The target is a bacterial dienelactone hydrolase domain-containing protein.

Target sequence: MNGKMIEVGEKSNSVRGYLSLPESNKGPGVLVIQEWWGLVHHIKKQADVFAENGYVAFAPDLYDGVTAEEPDHAMTLMRELEMDHAARVLKAASSFLKSHALNSTGKVGCVGYCMGGGMCFYLATMNAVDAVAPYYGVLTKHEPDWSKVNCAIQGHYAENDPVTDQVPDLRRALDEHEVKNEFFIYSGAQHAFCNDDRSEVYDQEAAELSLTRTVEFFKKELS

Starting minibinder: SRRRRALKRFLKASIKMYFGPDLLGNEDDTDPNPRRRRQKKYYKEFLRKWFGFNDDEIAEVFAR

In silico complex, binder last:
């Protein structure tokens, strides 16, 4: 891994996370939002992949240095995460990326996985990011206010995932509010198909195609 | 709604995958395994907090 853990912001509202810089030394920012496991190896690797594609990539730590290896612990961490706190951390992380010296455009895209995919939709309503790419996003009890969305959305969902049944309603709501959107459903894939630390769900073909599509999407929206 | 139904199905599938199918069922008070009773209680609190589910929706998630 080629990135480093850093801490940014004021002491009372600092954000810890994994920063990975592009080989080209400049490019737009990409915020990478964790699954319920925490800021684990897979998420840090995703930040490195976006950096290899020319982005200033930052994966903020939503769990204060704690990660989960077992579902009981992951559920506890997710249950204890306050949504207002998560929103403040993610907005601060985006502001950091927007002002980063190597951010050539001042724009920030957001990618997130499962829990983090759901958070992408909420960030879109907060005018905090310039494009969002939710992966198998799981929405919470609070419906996003789609009338506040001013950026494009590119969703990546798995065919063999009950969460994907929500996609038609999501597309309809976004279309009604004139939000630019595009959704891909990956044949044969399961929930969390990008997680190559979990061989039972990892789908290399879907992971590579979705990455290619996300990189092209960010080239268009973050320039 | 379709979104809530999809979410309930996803959550049931997640229970089966991560905790096993034995965590399912709506007979909480009669389960002899104290670990399953604690896990089920904790999961139900999680569903209420994060998804705003009521008792009927929680029962649907846990239905075998």
């Amino acid at each position: 891994m080629n990135g480093k853990m850093i801490e940014v912001g004021e002491k009372s509202n600092s954000v810890r996370g994994y920063l990975s810089l592009p080989e080209s030394n400049k490019g737009p920012g990409v915020l990478v939002i964790q699954e319920w496991w925490g800021l684990v190896h897979h998420i840090k690797k995703q930040a490195d992949v976006f950096a290899e594609n020319g982005y200033v990539a930052f994966a903020p730590d939503l769990y204060d240095g704690v990660t989960a290896e077992e579902p009981d612990h992951a559920m506890t961490l997710m249950r204890e995460l306050e949504m207002d706190h998560a929103a403040r951390v993610l907005k601060a992380a985006s502001s950091f990326l927007k002002s980063h010296a190597l951010n050539s455009t001042g724009k920030v895209g957001c990618v997130g996985y499962c829990m983090g995919g759901g958070m992408c939709f909420y960030l879109a309503t907060m005018n905090a990011v310039d494009a969002v790419a939710p992966y198998y996003g799981v929405l919470t009890k609070h419906e996003p206010d789609w009338s506040k969305v001013n950026c494009a959305i590119q969703g990546h969902y798995a065919e063999n995932d009950p969460v994907t049944d929500q996609v038609p309603d999501l597309r309809r709501a976004l279309d009604e509010h004139e939000v630019k959107n595009e959704f891909f459903i990956y044949s044969g894939a399961q929930h969390a198909f990008c997680n190559d630390d979990r061989s039972e769900v990892y789908d290399q073909e879907a992971a590579e195609l979705s990455l290619t599509r996300t990189v092209e999407f960010f080239k268009k929206e973050l320039s | 709604s379709r979104r809530r139904r999809a979410l309930k199905r996803f959550l049931k599938a997640s229970i089966k995958m991560y905790f096993g199918p034995d965590l399912l069922g709506n007979e909480d008070d009669t389960d002899p395994n104290p670990r399953r009773r604690r896990q089920k209680k904790y999961y139900k609190e999680f569903l209420r907090k994060w998804f705003g589910f009521n008792d009927d929706e929680i029962a649907e998630v846990f239905a075998r």

All structures and effects on binding described here are a computational model's best guesses, not measurements.

The binder's Y18, in its first helix, lies against target W36, W37, P71 and R198 and hydrogen-bonds to R198. If only mutants with better predicted binding are worth keeping, does Y18N qualify?

Result: It qualifies; predicted binding rises greatly over the start, and this mutant becomes the running best. N18 keeps only target P71, while binder K49 gains a hydrogen bond to the backbone of target L81. The contacts do not readily explain so large a gain.

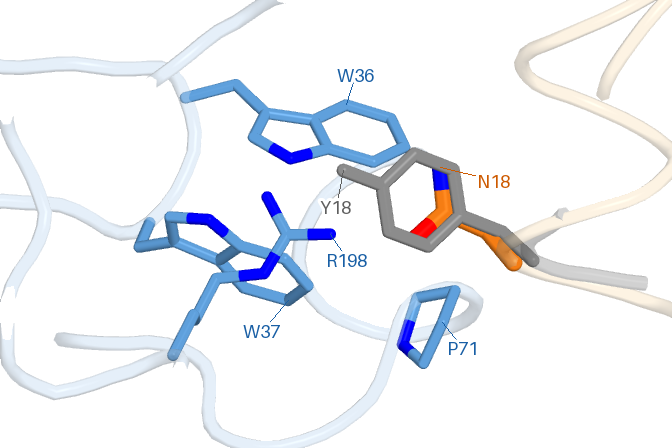
Y18N beside target W36, W37, P71 and R198, with the old side chain gray, the new one orange and target residues blue. The close-ups each come from a single predicted structure, whose polar contacts are dashed; the text goes by what most predictions agree on, which may be fewer bonds.

In the first helix, binder R2 forms a salt bridge with target D169 near the like-charged R172, and binder F19 rests on target P71, D72 and M75. Is R2H/F19W expected to hold the target more firmly than the running best does?

Result: No, less firmly in the model. H2 touches target D169 without the salt bridge, while W19 adds target W36 and a hydrogen bond to D72. Either the lost charge pair or the bulkier ring could be responsible.

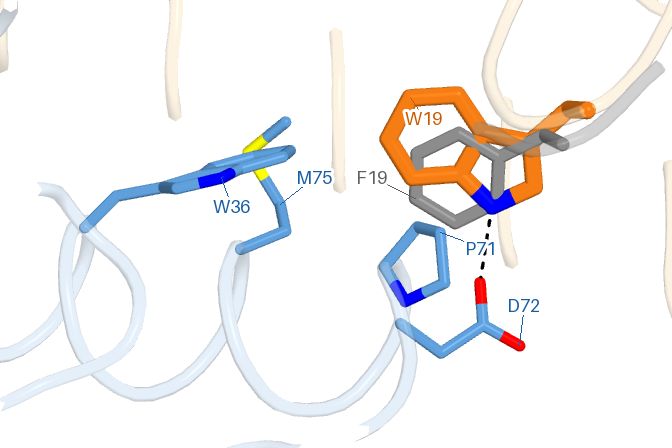
F19W with target W36, P71, D72 and M75.

Binder S14, in the first helix, makes no steady contact with the target. Imagine a mutant differing from the running best only by S14Q. How would its predicted affinity compare?

Result: Predicted affinity is comparable, so S14 stays. The longer glutamine just grazes target H191, probably too lightly to matter.

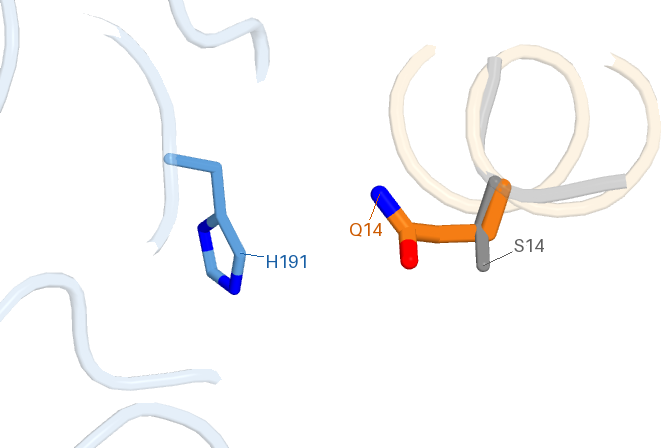
S14Q with target H191.

Binder A6, also in the first helix, sits at the edge of contact with target P162, V163, D165 and Q166. Is A6M a favourable change for modelled binding?

Result: No, it is predicted to be very unfavourable. M6 presses against those same residues, and binder K49 loses its hydrogen bond to target L81. A long side chain may wedge the surfaces apart where alanine lets them sit close.

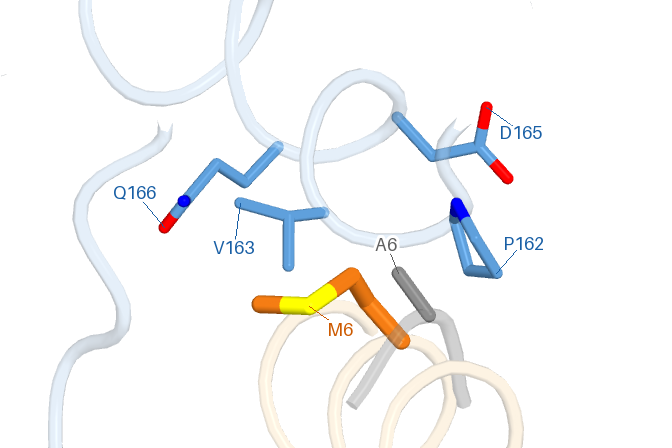
A6M with target P162, V163, D165 and Q166.

In the binder's second helix, Y42 leans on target R79 and Y43 on target M75. Does Y42F/Y43L strengthen the binder's predicted hold?

Result: No, computed binding gets far weaker. The model cannot place the binder reliably, so the new contacts are unknown. Losing the hydroxyl at 42, the aromatic side chain at 43, or both may be the cause.

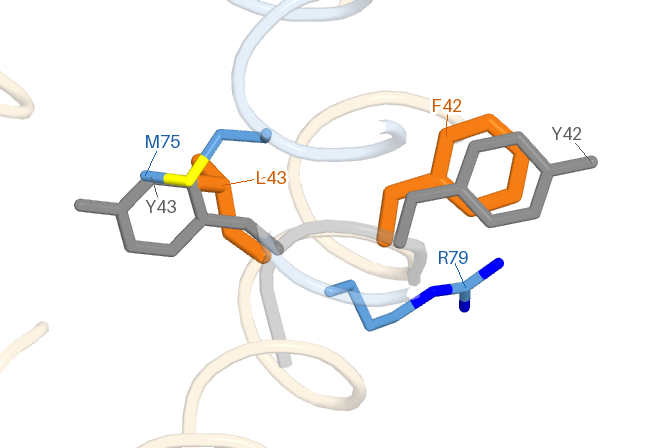
Y42F/Y43L with target M75 and R79.

Along the second helix, binder R35 brushes target D72, and binder F51 sits against target V138 and T140. True or false: R35G/F51L would boost predicted affinity.

Result: False; predicted affinity drops steeply, and no trustworthy complex emerges. Glycine may loosen the helix and leucine may fit less well than the ring, but the effects cannot be separated.

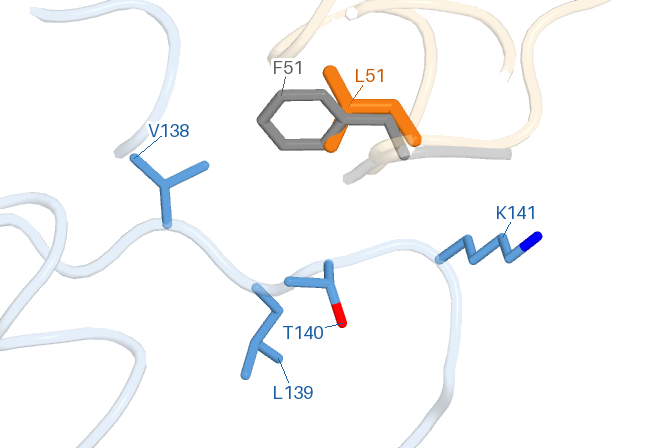
F51L with target V138, L139, T140 and K141.

Binder Y43 rests against target M75. With room only for changes that improve predicted binding, does Y43I make the cut?

Result: It does not; predicted binding falls sharply. I43 still touches target M75, while binder K49 loses its hydrogen bond to target L81. A flat aromatic ring plausibly suits the methionine better than a branched side chain does, so merely keeping the contact is not enough.

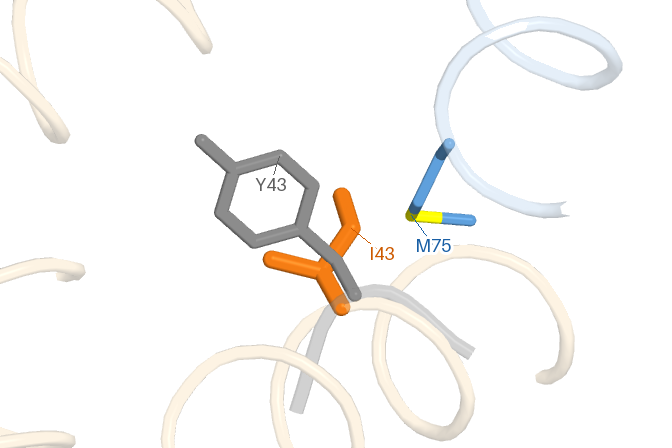
Y43I with target M75.

Binder F46, in the second helix, nestles among M75, M78 and R79 on a target helix. Does F46L leave the target more firmly bound in the model?

Result: No, it is predicted to bind about as firmly, and the running best stands. L46 keeps target M78 and R79 but lets go of M75, and contacts around target T140 and K141 rearrange. A smaller hydrophobic side chain appears sufficient here.

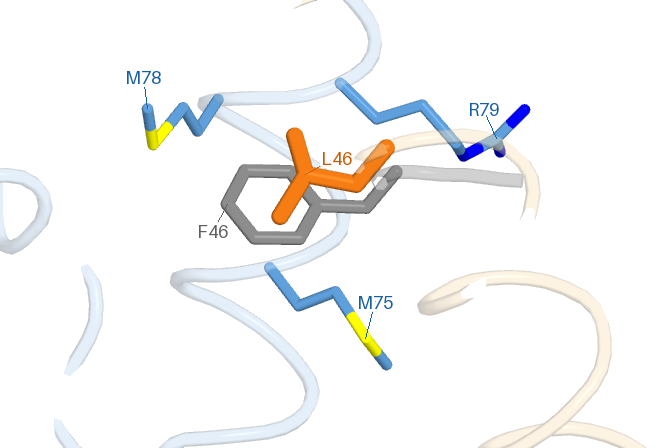
F46L with target M75, M78 and R79.

Binder F46 meets target M75, M78 and R79, and binder F51 meets target V138 and T140. Suppose both rings are replaced, in F46L/F51I. How does predicted affinity compare with that of the running best?

Result: It is predicted to be roughly unchanged, and the pair is not kept. L46 touches target M75 and M78. I51 keeps target T140 and makes a backbone hydrogen bond with target K141, which binder W50 gives up. Neither position seems to require an aromatic ring.

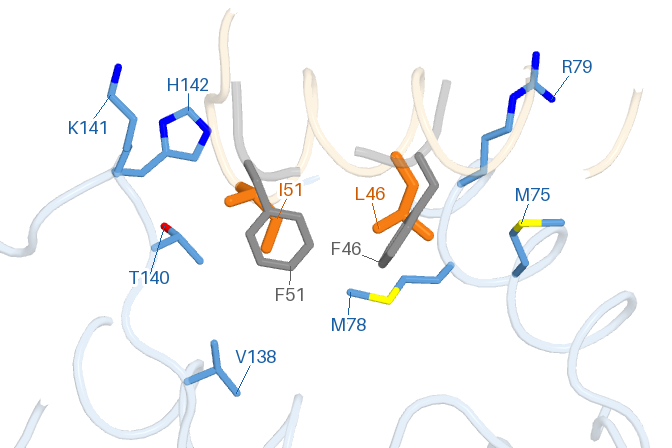
F46L/F51I with target M75, M78, R79, V138, T140, K141 and H142.

Binder K49, in the second helix, lies along target R79 and forms a salt bridge with E82. It also hydrogen-bonds to the backbone of target R79 and L81 and, through its own backbone, to target K141. Would the model count K49M as favourable for binding?

Result: No, it is predicted to be highly unfavourable, with no dependable placement of the binder. Methionine has similar length but no charged amino group, which suggests that the polar contacts at the lysine's tip matter.

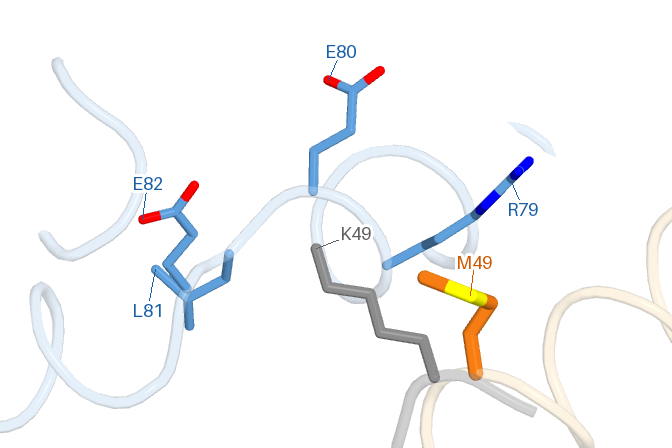
K49M with target R79, E80, L81 and E82.

Binder Y42 lies against target R79, and binder F46, a helical turn away, against target M75, M78 and R79. Does Y42E/F46L strengthen the modelled grip on the target?

Result: Yes, predicted binding strengthens, and both changes join Y18N in the running best. L46 touches target M78 and R79, and E42 touches target M75, close to the like-charged D72. Since F46L alone is neutral, the gain likely comes from E42, by itself or together with L46. Attraction to the positive R79 is a possible reason, though these contacts do not establish it.

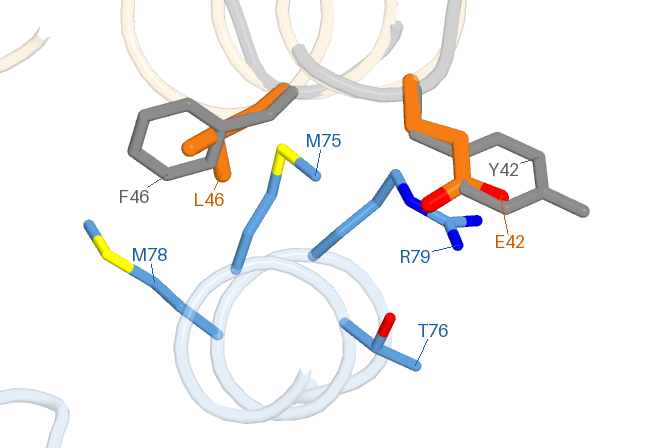
Y42E/F46L with target M75, T76, M78 and R79.

Binder P32 sits in a loop and has no lasting contact with the target. True or false: P32D would raise computed affinity.

Result: False; computed affinity stays about level, and P32 is retained. D32 does not engage the target either, which probably explains the indifference.

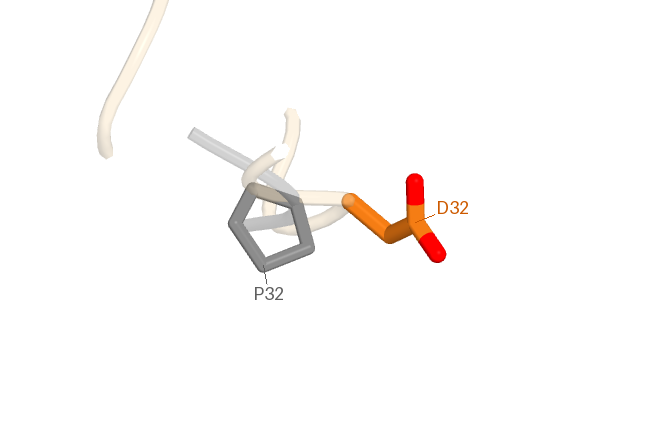
P32D, with no target residue close enough to be drawn.

Binder F19 covers P71, D72 and M75 on a target helix. If the budget extends only to predicted improvements, does F19G qualify?

Result: It does not; predicted binding falls a long way, and the binder's position becomes uncertain. Glycine removes the whole side chain and tends to destabilize helices, so both packing and local shape may suffer.

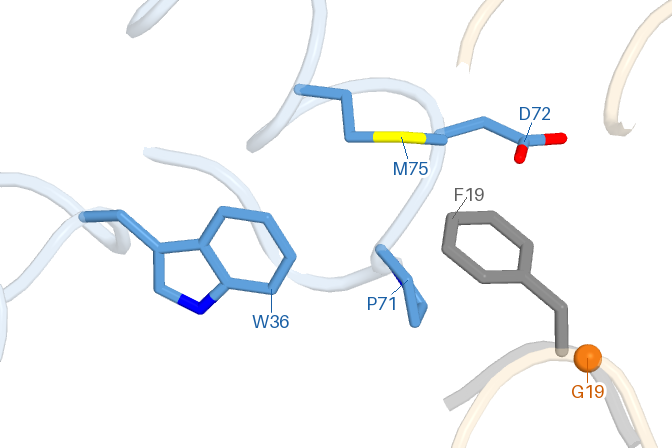
F19G with target W36, P71, D72 and M75.

Binder N18 touches target P71. Would restoring the tyrosine with N18Y be expected to bind the target more firmly than the running best does?

Result: No, about as firmly in the model, so N18 stays. Y18 regains target W36, W37 and R198, including the hydrogen bond, with no net benefit. The strong earlier preference for asparagine is absent alongside E42 and L46, so this position's effect seems to depend on the rest of the binder.

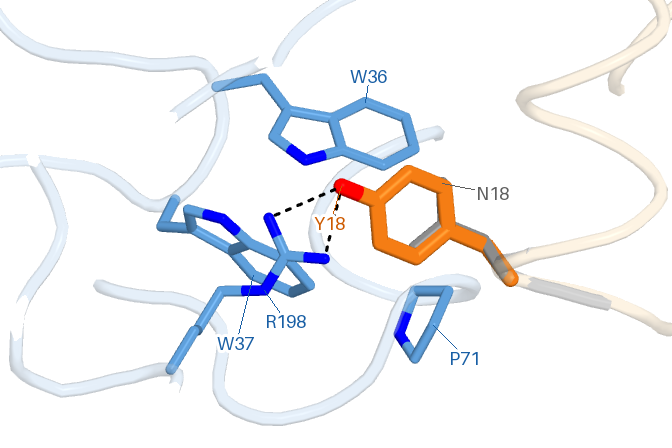
N18Y with target W36, W37, P71 and R198.

Binder R3, in the first helix, touches target L139 and Q166, hydrogen-bonds to the backbone of T140 and forms a salt bridge with E143. Picture the running best with R3M as its only change. How would predicted affinity compare?

Result: Predicted affinity is higher, and R3M enters the running best. M3 settles against target Q166, D169 and L170, with its backbone hydrogen-bonded to Q166, and binder F51 gains target L139. Packing along this target helix may be worth more than the lost polar contacts, for which water competes.

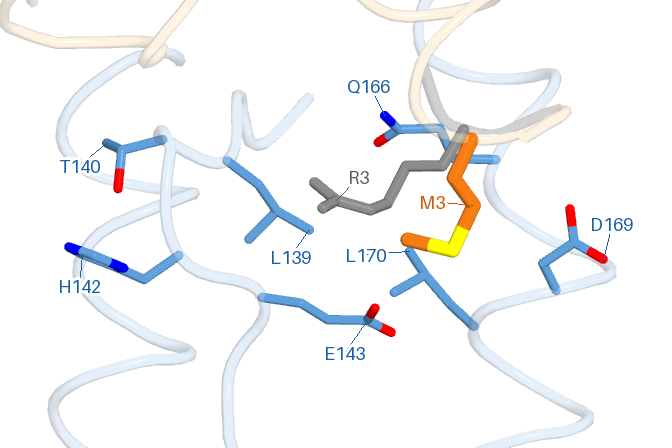
R3M with target L139, T140, H142, E143, Q166, D169 and L170.

Binder L7, in the first helix, only skims target V138, L139 and Q166. Is L7F a favourable change for predicted binding?

Result: No, the prediction is strongly unfavourable, and the model finds no convincing way to seat the binder. The space is perhaps too tight for a rigid ring; light contact need not mean room to grow.

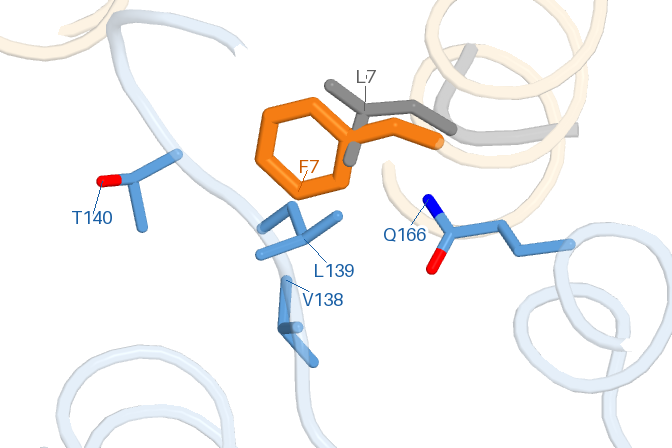
L7F with target V138, L139, T140 and Q166.

Binder Y43 contacts target M75, and binder L46 contacts target M78 and R79. Does Y43I/L46E tighten the binder's predicted hold?

Result: No, predicted binding is much weaker, and the complex is too uncertain to show new contacts. Y43I is very costly alone in an earlier background and may suffice here. A charge beside the hydrophobic target M78 could add to the loss, but L46E is not tested alone.

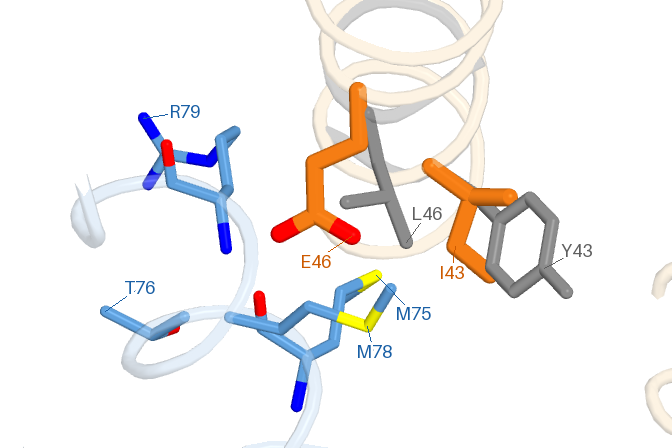
Y43I/L46E laid onto the earlier design's pose, with target M75, T76, M78 and R79.

The best design in this series is R3M/Y18N/Y42E/F46L, which ranks far above the start in predicted binding and has a confidently modelled interface.

Final sequence: SRMRRALKRFLKASIKMNFGPDLLGNEDDTDPNPRRRRQKKEYKELLRKWFGFNDDEIAEVFAR

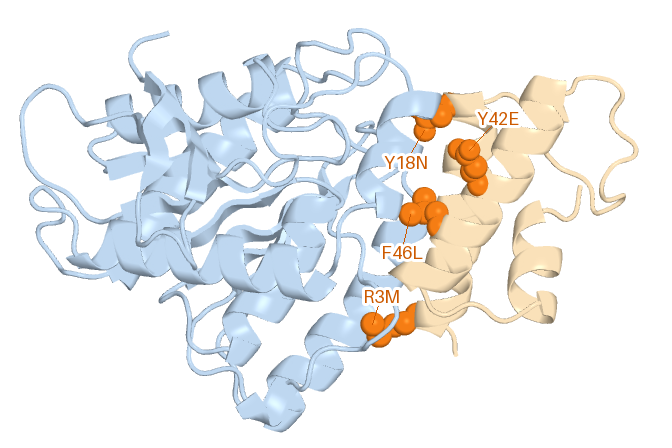
The whole final complex, with the target pale blue, the binder pale orange and the side chains that differ from the start as orange spheres.

The predictions favour a binder that covers the target helix bearing P71, M75, M78 and R79 with hydrophobic side chains and edges them with complementary charges. On the binder, that means aromatic F19 and Y43, leucine or phenylalanine at 46, and lysine at 49 to reach target E82 and the nearby backbone. Glutamate is favoured at 42 in the company of L46, and in the final model it forms a salt bridge with target R79.

Against the target stretch from P162 to L170, the predictions favour methionine over arginine at binder position 3 and a small alanine at 6. Near target V138 to K141, they favour leucine over phenylalanine at binder position 7 and accept phenylalanine at 51, or isoleucine there alongside L46. Asparagine at binder position 18 matches or far exceeds tyrosine, depending on background. Binder F10 and W50 also lie against hydrophobic target residues, and binder R9 pairs with target D165, though none of these is varied.

The predictions argue against adding bulk at binder positions 6 or 7, stripping the side chain from 19, putting a branched aliphatic residue at 43 and removing the charge at 49. The changes tried at 14 and 32, which hardly reach the target if at all, make little predicted difference.